Designing an antibody Fv against general stress protein CsbD

The target was general stress protein CsbD from a Bacteroidales bacterium, possibly a single domain of it.

Target sequence: MNKYVKPSRNDQIWIDQKEKLLLRYSDLSDTDLYFEAGRKREMIERLGVKLGKSDAEMYLIFKSLN

The site combined Arg24 and the adjoining loop with a largely helical stretch from Val49 to Asn66. The binder was an antibody Fv, with its heavy chain (HC) and light chain (LC) each numbered sequentially.

Starting design: VH: QVQLQESGPGLVKPSETLSLTCTVSGGSLSNSLFTWIRQPPGKGLEWIGYIFYGRRPHYNPSLKSRVTISVDTSKSQFSLKLSSVTAADTAVYYCATLDFGSKSKDPFEFVWGHGTTVTVSS VL: DIQMTQSPSSVSASVGDRVTITCRASQGVNGVLAWYQQKPGKAPKLLIYAASILQSGVPSRFSGSGSGTDFTLTISSLQPEDFATYYCQQMFDDPWTFGQGTKVEIK

Here is the predicted structure of the unmutated complex.
């Protein structure tokens, strides 16, 4: 079984976005951005609480990462 | 505090290219979105486009074929070029930024330049 | 494109009046909406972003509310410096679009 599979396009988009979030917010860590498969929305909700941002503000943040 | 200043020619001949620069002082370019907006005399506001630092630009479809927005990080500037101008492009041109902050709980910071008048006339 | 329609297009008011301006989007904008004040010869000044968040330094007599397609800017007690034109703007979908403006004039 080959363990080294290229990330999907969606996985690579998230990897890039995660890198940008960590560079932008000096007090974020990889732990803040961790989620189990299928549970990304819950991580985004926790991130919003940590950043003190509304859903509309979080929308703009994620728009800026694309 | 971030400050923005537009610069460029106030008079441009029809069919030529309008070229403006916005100089950014007192802030981080890497955490910011840069945008241009215009306002024809006595009329409302029209969004021209934006660019996030290090990303591709996004343009108003009504202008897309004629507009280029770019960033020069070495000069702390971002620019607007609008080709093939007509009298309809006469307006006050504003640059603006949205700074997303650098720490959790930093508020967004929205800053506008003072505006510069561009007249398209022979 | 998401069209932003403001009403009324103008209002005559006296100092101390409550003024309400509405903005309707042709599609939902998920609260990604800003309000600006503009005086003649000046750049627009941000008052409210994300539908209801007051920009730092803006007086508390300004407030924003609404969701989905319908948004409201309220000035609870109009002051002399509030006579201006007000614009809404959505930043949810490209192209970003402004309302046509509402002029608040002295009665």
């Amino acid at each position: 079984m080959n363990k080294y599979v290229k990330p999907s396009r969606n996985d690579q988009i998230w990897i890039d976005q995660k890198e940008k979030l960590l560079l932008r917010y000096s007090d974020l860590s990889d732990t803040d951005l961790y989620f189990e498969a299928g549970r990304k929305r819950e991580m985004i909700e926790r991130l919003g609480v940590k950043l003190g941002k509304s859903d509309a503000e979080m929308y703009l943040i994620f728009k800026s990462l694309n | 505090q971030v400050q923005l200043q537009e610069s460029g020619p106030g008079l441009v001949k029809p069919s030529e290219t309008l070229s403006l620069t916005c100089t950014v002082s007192g802030g981080s370019l890497s955490n910011s979105l840069f945008t241009w907006i215009r306002q024809p005399p006595g009329k409302g506001l029209e969004w021209i486009g934006y660019i996030f630092y290090g990303r591709r630009p996004h343009y108003n479809p009504s202008l897309k074929s004629r507009v280029t927005i770019s960033v020069d990080t070495s000069k702390s500037q971002f620019s607007l070029k609008l080709s093939s101008v007509t009298a309809a492009d006469t307006a006050v041109y504003y640059c603006a930024t949205l700074d997303f902050g650098s720490k959790s709980k930093d508020p967004f910071e929205f800053v506008w330049g003072h505006g510069t008048t561009v007249t398209v006339s022979s | 494109d998401i069209q932003m329609t403001q009403s009324p297009s103008s209002v005559s008011a006296s100092v101390g009046d409550r003024v309400t301006i509405t903005c309707r989007a042709s599609q939902g904008v998920n609260g990604v909406l800003a309000w600006y004040q503009q005086k003649p010869g000046k750049a627009p000044k941000l008052l409210i972003y994300a539908a209801s968040i007051l920009q730092s330094g803006v007086p508390s007599r300004f407030s924003g509310s609404g969701s989905g397609t319908d948004f409201t800017l309220t000035i609870s007690s109009l002051q002399p410096e509030d006579f201006a034109t007000y614009y809404c703007q959505q930043m949810f979908d490209d192209p970003w679009t402004f309302g046509q403006g509402t002029k608040v004039e002295i009665k």

All structures and binding outcomes here were computer predictions, not measurements. The starting design served as the first lead.

With LC Gly31Lys, the binder was predicted to bind less tightly. In CDR-L1, glycine and lysine alike only grazed target Ala56, so the contacts did not explain the loss.

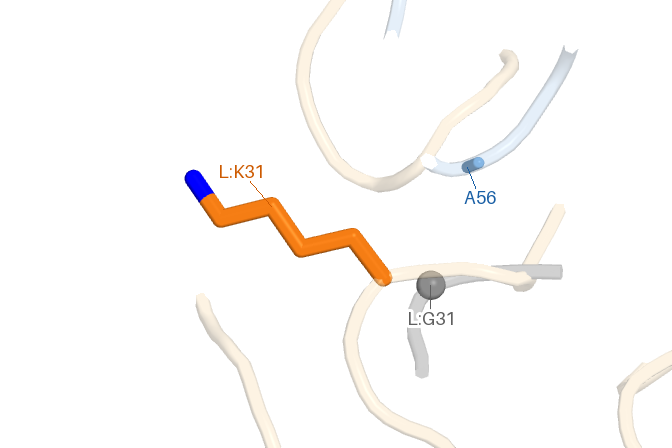
LC Gly31Lys beside target Ala56, with the old side chain gray, the new one orange and target residues blue. Each close-up shows one of several predicted models, with close polar atoms joined by dashes; the text goes by what most predictions agree on, which may be fewer bonds.

Were the binder to take on HC Ser102Glu, the expected result was little change in binding. Both residues hydrogen-bonded from CDR-H3 to target Ser26, backbone to backbone, which probably made the side chain unimportant.

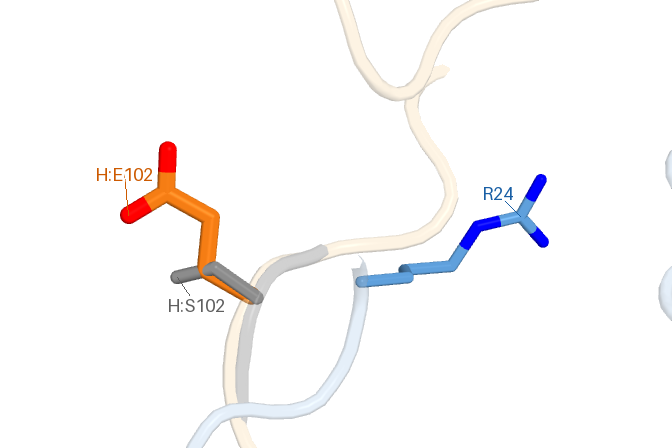
HC Ser102Glu with target Arg24.

When HC Phe52Tyr was evaluated, predicted binding roughly matched the current lead. In CDR-H2, phenylalanine had rested against target Lys63 and Ser64. Tyrosine kept Ser64 and traded Lys63 for packing and a hydrogen bond with target Arg24, while HC Arg55 lost its packing on target Asn66. Gains and losses apparently cancelled.

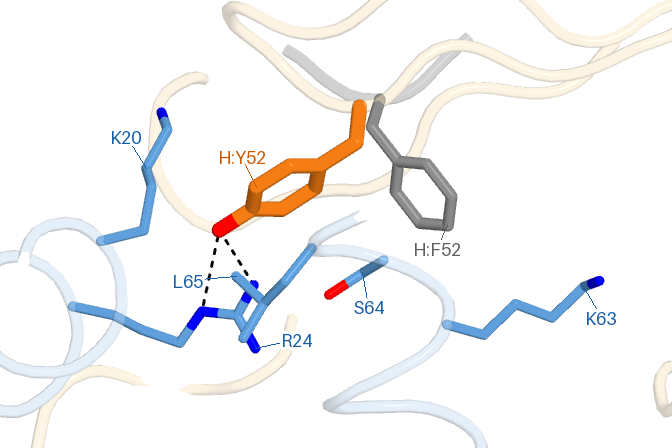
HC Phe52Tyr with target Lys20, Arg24, Lys63, Ser64 and Leu65.

Taken together, HC Ser102Pro + LC Met91His were predicted to bind far less tightly, and no reliable pose emerged. Proline lacks an amide hydrogen and restricts the backbone, so it may have disrupted the pairing with target Ser26. However, the methionine in CDR-L3 had lightly touched target Tyr59, Leu60 and Lys63, and either substitution could have been responsible.

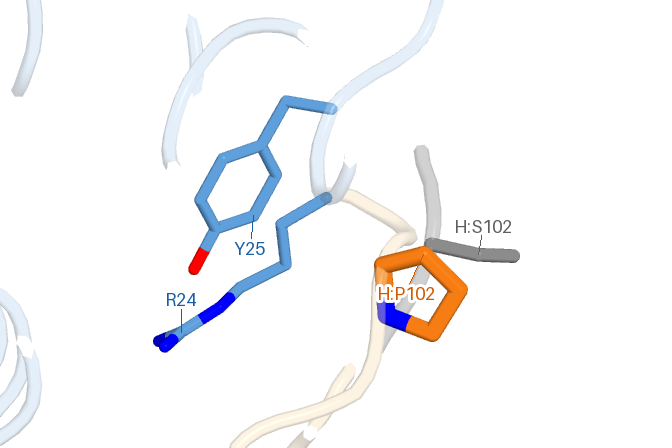
HC Ser102Pro with target Arg24 and Tyr25.

With HC Arg55Gln, the binder appeared to bind more tightly in the model, and it became the current lead. In CDR-H2, arginine had packed against target Lys20 and Asn66 and hydrogen-bonded to the Asn66 backbone, but its positive charge lay close to that of Lys20. Neutral glutamine bonded to the target Ser64 backbone instead, plausibly relieving repulsion while keeping a polar link.

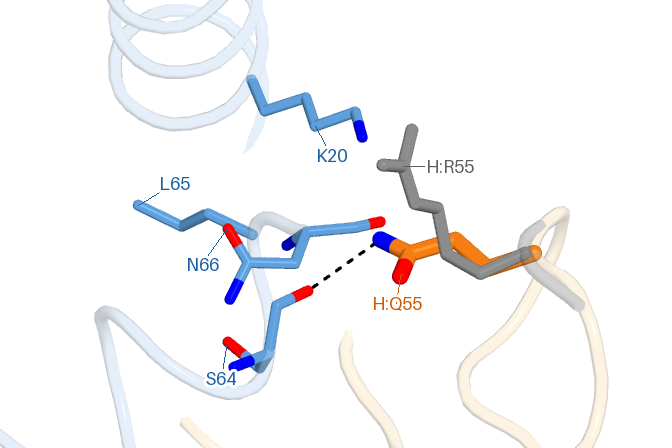
HC Arg55Gln with target Lys20, Ser64, Leu65 and Asn66.

For HC Phe108Thr, the predicted result was a loss of binding. The CDR-H3 ring had lain against target Lys53, Glu57, Leu60 and Ile61, whereas threonine merely brushed target Lys63. The pose shifted, HC Phe100 left target Arg24 and Ser64, and HC Gln55 lost its hydrogen bond. The ring seemed to anchor the loop.

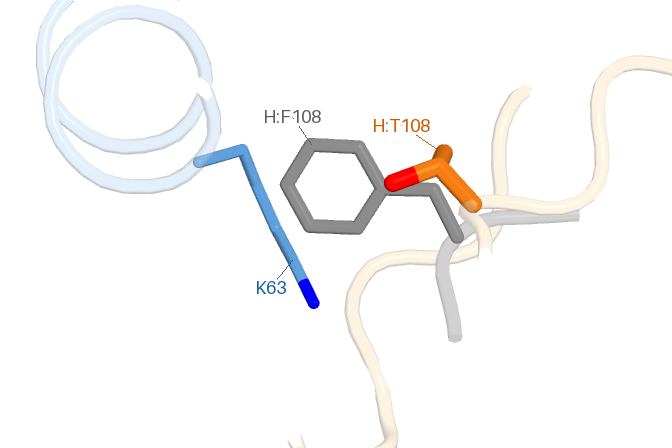
HC Phe108Thr with target Lys63, the old binder laid onto the new pose.

On evaluation, HC Asp106Tyr + HC Phe108Ser was predicted to bind more weakly than the current lead. Tyrosine retained the backbone hydrogen bond to target Lys53, and serine replaced the ring's packing with hydrogen bonds to target Lys53 and Glu57. Other hydrogen bonds formed, but HC Phe100 and Gln55 lost the same contacts as before. The missing ring was the likelier cause, although the tyrosine was never tested alone.

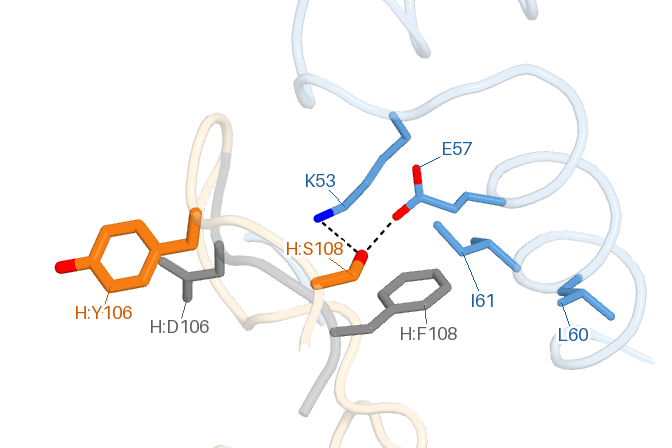
HC Asp106Tyr + HC Phe108Ser with target Lys53, Glu57, Leu60 and Ile61.

As a pair, HC Gln55Glu + LC Asp93Pro gave much weaker predicted binding. In a shifted pose, glutamate left target Ser64 and bonded to the backbone of target Asp55, bringing like charges together. In CDR-L3, a faint contact with target Lys63 gave way to one with Glu57. HC Phe52, HC Phe100 and LC Val32 each lost some packing. Repulsion or a stiffened loop could have contributed.

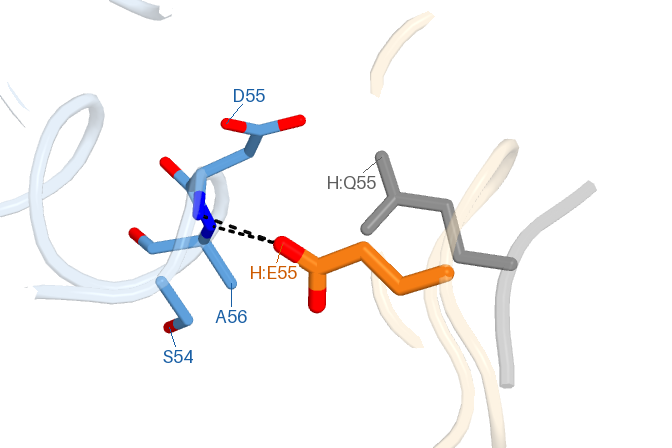
HC Gln55Glu with target Ser54, Asp55 and Ala56, the old binder laid onto the new pose.

With HC Tyr50Thr + HC Ser102Thr, the binder was predicted to bind more tightly, and both substitutions entered the current lead. Tyr50 in CDR-H2 had packed against target Lys63, whereas Thr50 made no lasting contact. Thr102 preserved the backbone bonds to target Ser26, and HC Gln55 gained a hydrogen bond to the target Lys63 backbone. That bond may have helped, but neither substitution could be credited separately.

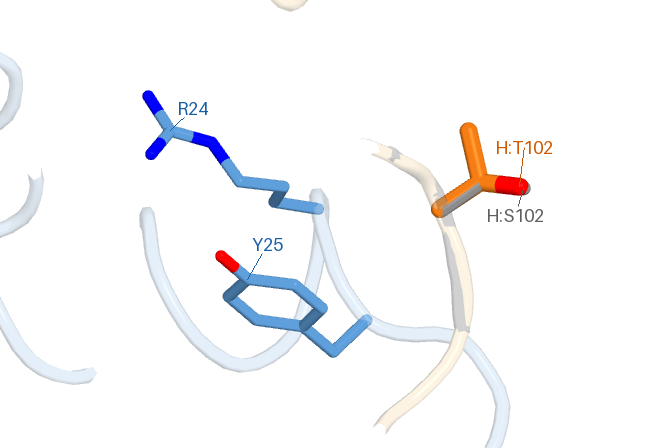
HC Ser102Thr with target Arg24 and Tyr25.

Were the binder to adopt HC Asn31Ile + HC Phe100Trp, the expected result was weaker binding. Asparagine in CDR-H1 had packed against target Arg24, which isoleucine scarcely reached. In CDR-H3, tryptophan kept phenylalanine's contacts with target Arg24, Leu60 and Ser64 but lost Ile61. The larger ring may have fitted less well, though either loss could have mattered.

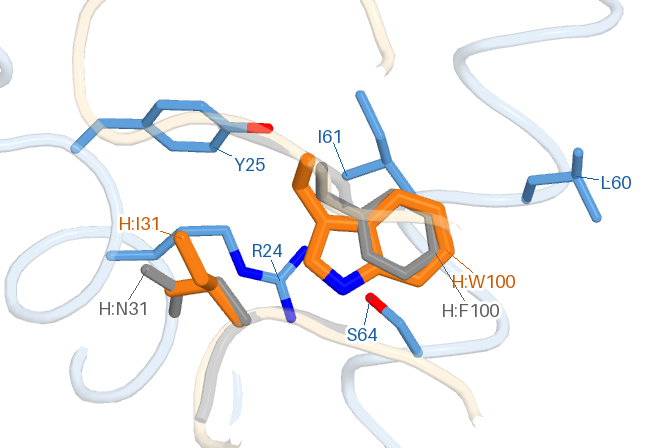
HC Asn31Ile + HC Phe100Trp with target Arg24, Tyr25, Leu60, Ile61 and Ser64.

Evaluated on this newer lead, HC Phe108Thr was predicted to bind more weakly. Threonine now hydrogen-bonded to target Lys53 and Glu57, but the ring's packing was gone, and HC Phe100 again left target Arg24 and Ser64. Polar bonds, which compete with water, apparently could not replace a ring covering target Leu60 and Ile61.

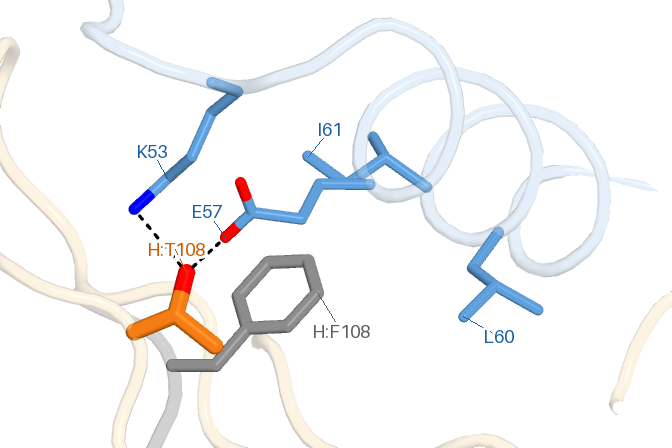
HC Phe108Thr with target Lys53, Glu57, Leu60 and Ile61.

Taken alone, LC Phe92Tyr seemed in the model to bind about as tightly as the current lead. Either CDR-L3 residue packed against target Tyr59 and hydrogen-bonded to it through the backbone. The added hydroxyl found no new partner.

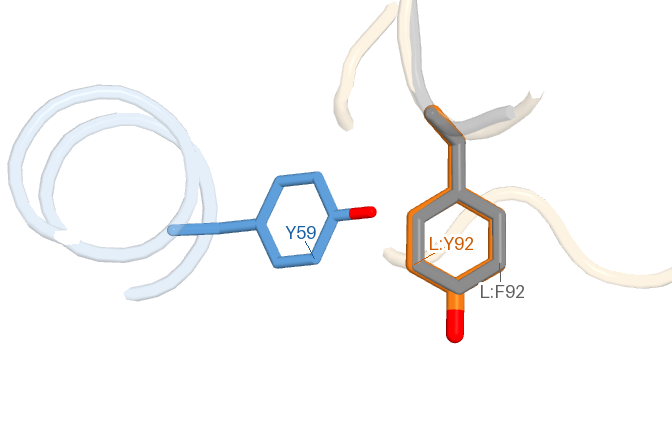
LC Phe92Tyr with target Tyr59.

With HC Ser104Thr, predicted binding tightened, and this variant became the current lead. In CDR-H3, serine had hydrogen-bonded to target Asp27 through both backbone and side chain, and packed against target Lys50 and Leu51. Threonine kept all of this and added packing on target Tyr25, Asp27 and Leu28, while HC Lys105 settled against target Lys50. The extra methyl group probably filled spare space without sacrificing the hydroxyl.

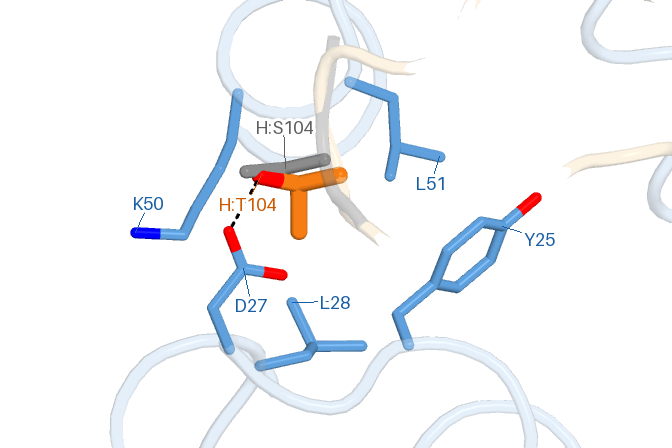
HC Ser104Thr with target Tyr25, Asp27, Leu28, Lys50 and Leu51.

For HC Gln55Asp, the computed result was a loss of binding. Glutamine had bonded to the backbone of target Lys63 and Ser64 and packed against target Asn66. Aspartate, shorter and unable to donate side-chain hydrogen bonds, only skimmed Asn66. Gains elsewhere, including a salt bridge from LC Asp94 to target Lys63, apparently did not compensate.

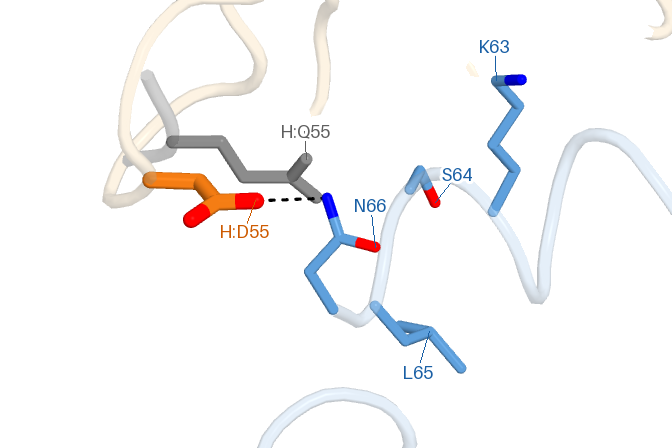
HC Gln55Asp with target Lys63, Ser64, Leu65 and Asn66.

When LC Phe92Tyr was evaluated on the updated lead, predicted binding stayed about level. The packing and backbone bond to target Tyr59 persisted, suggesting that either ring served.

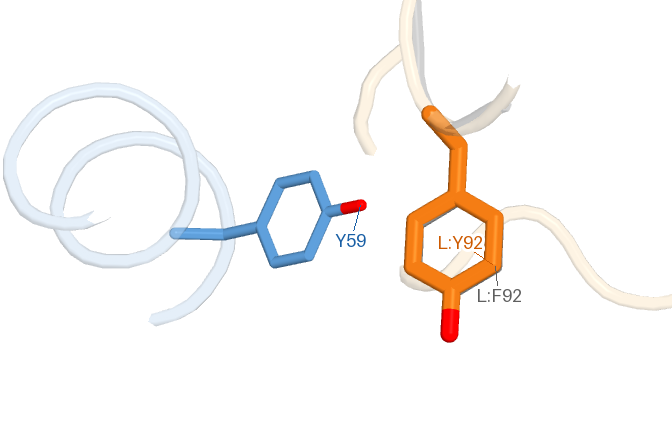
LC Phe92Tyr with target Tyr59.

On its own, HC Thr102Ile was expected to bind about as tightly as the current lead. Isoleucine kept the backbone pairing with target Ser26, though another backbone bond to that residue disappeared. As with glutamate, the side chain seemed to matter little.

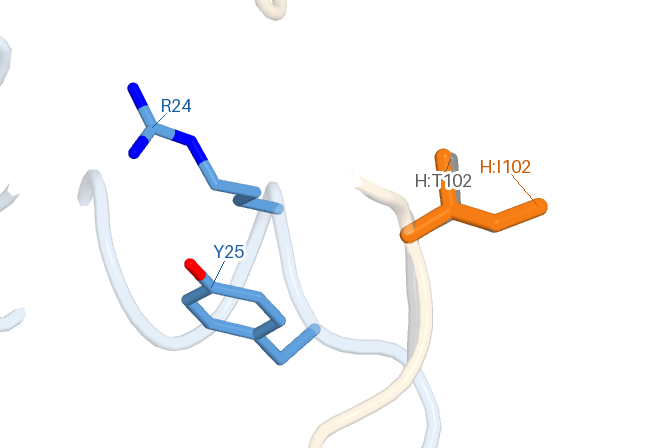
HC Thr102Ile with target Arg24 and Tyr25.

The best design overall carried HC Tyr50Thr + HC Arg55Gln + HC Ser102Thr + HC Ser104Thr. It was predicted to bind far better than the starting design, with a confidently modelled interface.

Final design: VH: QVQLQESGPGLVKPSETLSLTCTVSGGSLSNSLFTWIRQPPGKGLEWIGTIFYGQRPHYNPSLKSRVTISVDTSKSQFSLKLSSVTAADTAVYYCATLDFGTKTKDPFEFVWGHGTTVTVSS VL: DIQMTQSPSSVSASVGDRVTITCRASQGVNGVLAWYQQKPGKAPKLLIYAASILQSGVPSRFSGSGSGTDFTLTISSLQPEDFATYYCQQMFDDPWTFGQGTKVEIK

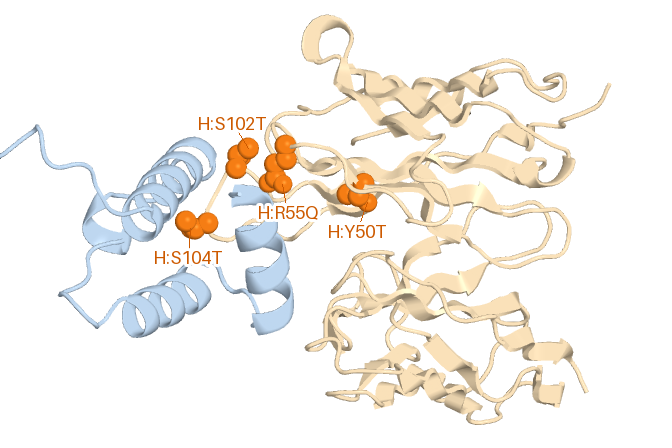
The whole final complex, with the target pale blue, the binder pale orange and side chains that differ from the start as orange spheres.

Overall, the predictions favored phenylalanines at HC 100 and 108 over target Leu60 and Ile61, with the evidence clearest at 108. Along the target's loop, they favored backbone pairing between HC 102 and Ser26, which tolerated varied side chains, and a threonine at HC 104 that both bonded to Asp27 and packed around it. Near the target's C terminus, they favored neutral, hydrogen-donating glutamine at HC 55. Phenylalanine and tyrosine did about equally well at HC 52 and at LC 92.

The predictions disfavored small polar residues at HC 108, arginine or aspartate at HC 55, and lysine at LC 31. Proline at HC 102 or LC 93, glutamate at HC 55 and tryptophan at HC 100 also warranted caution, though each was tested only alongside another substitution.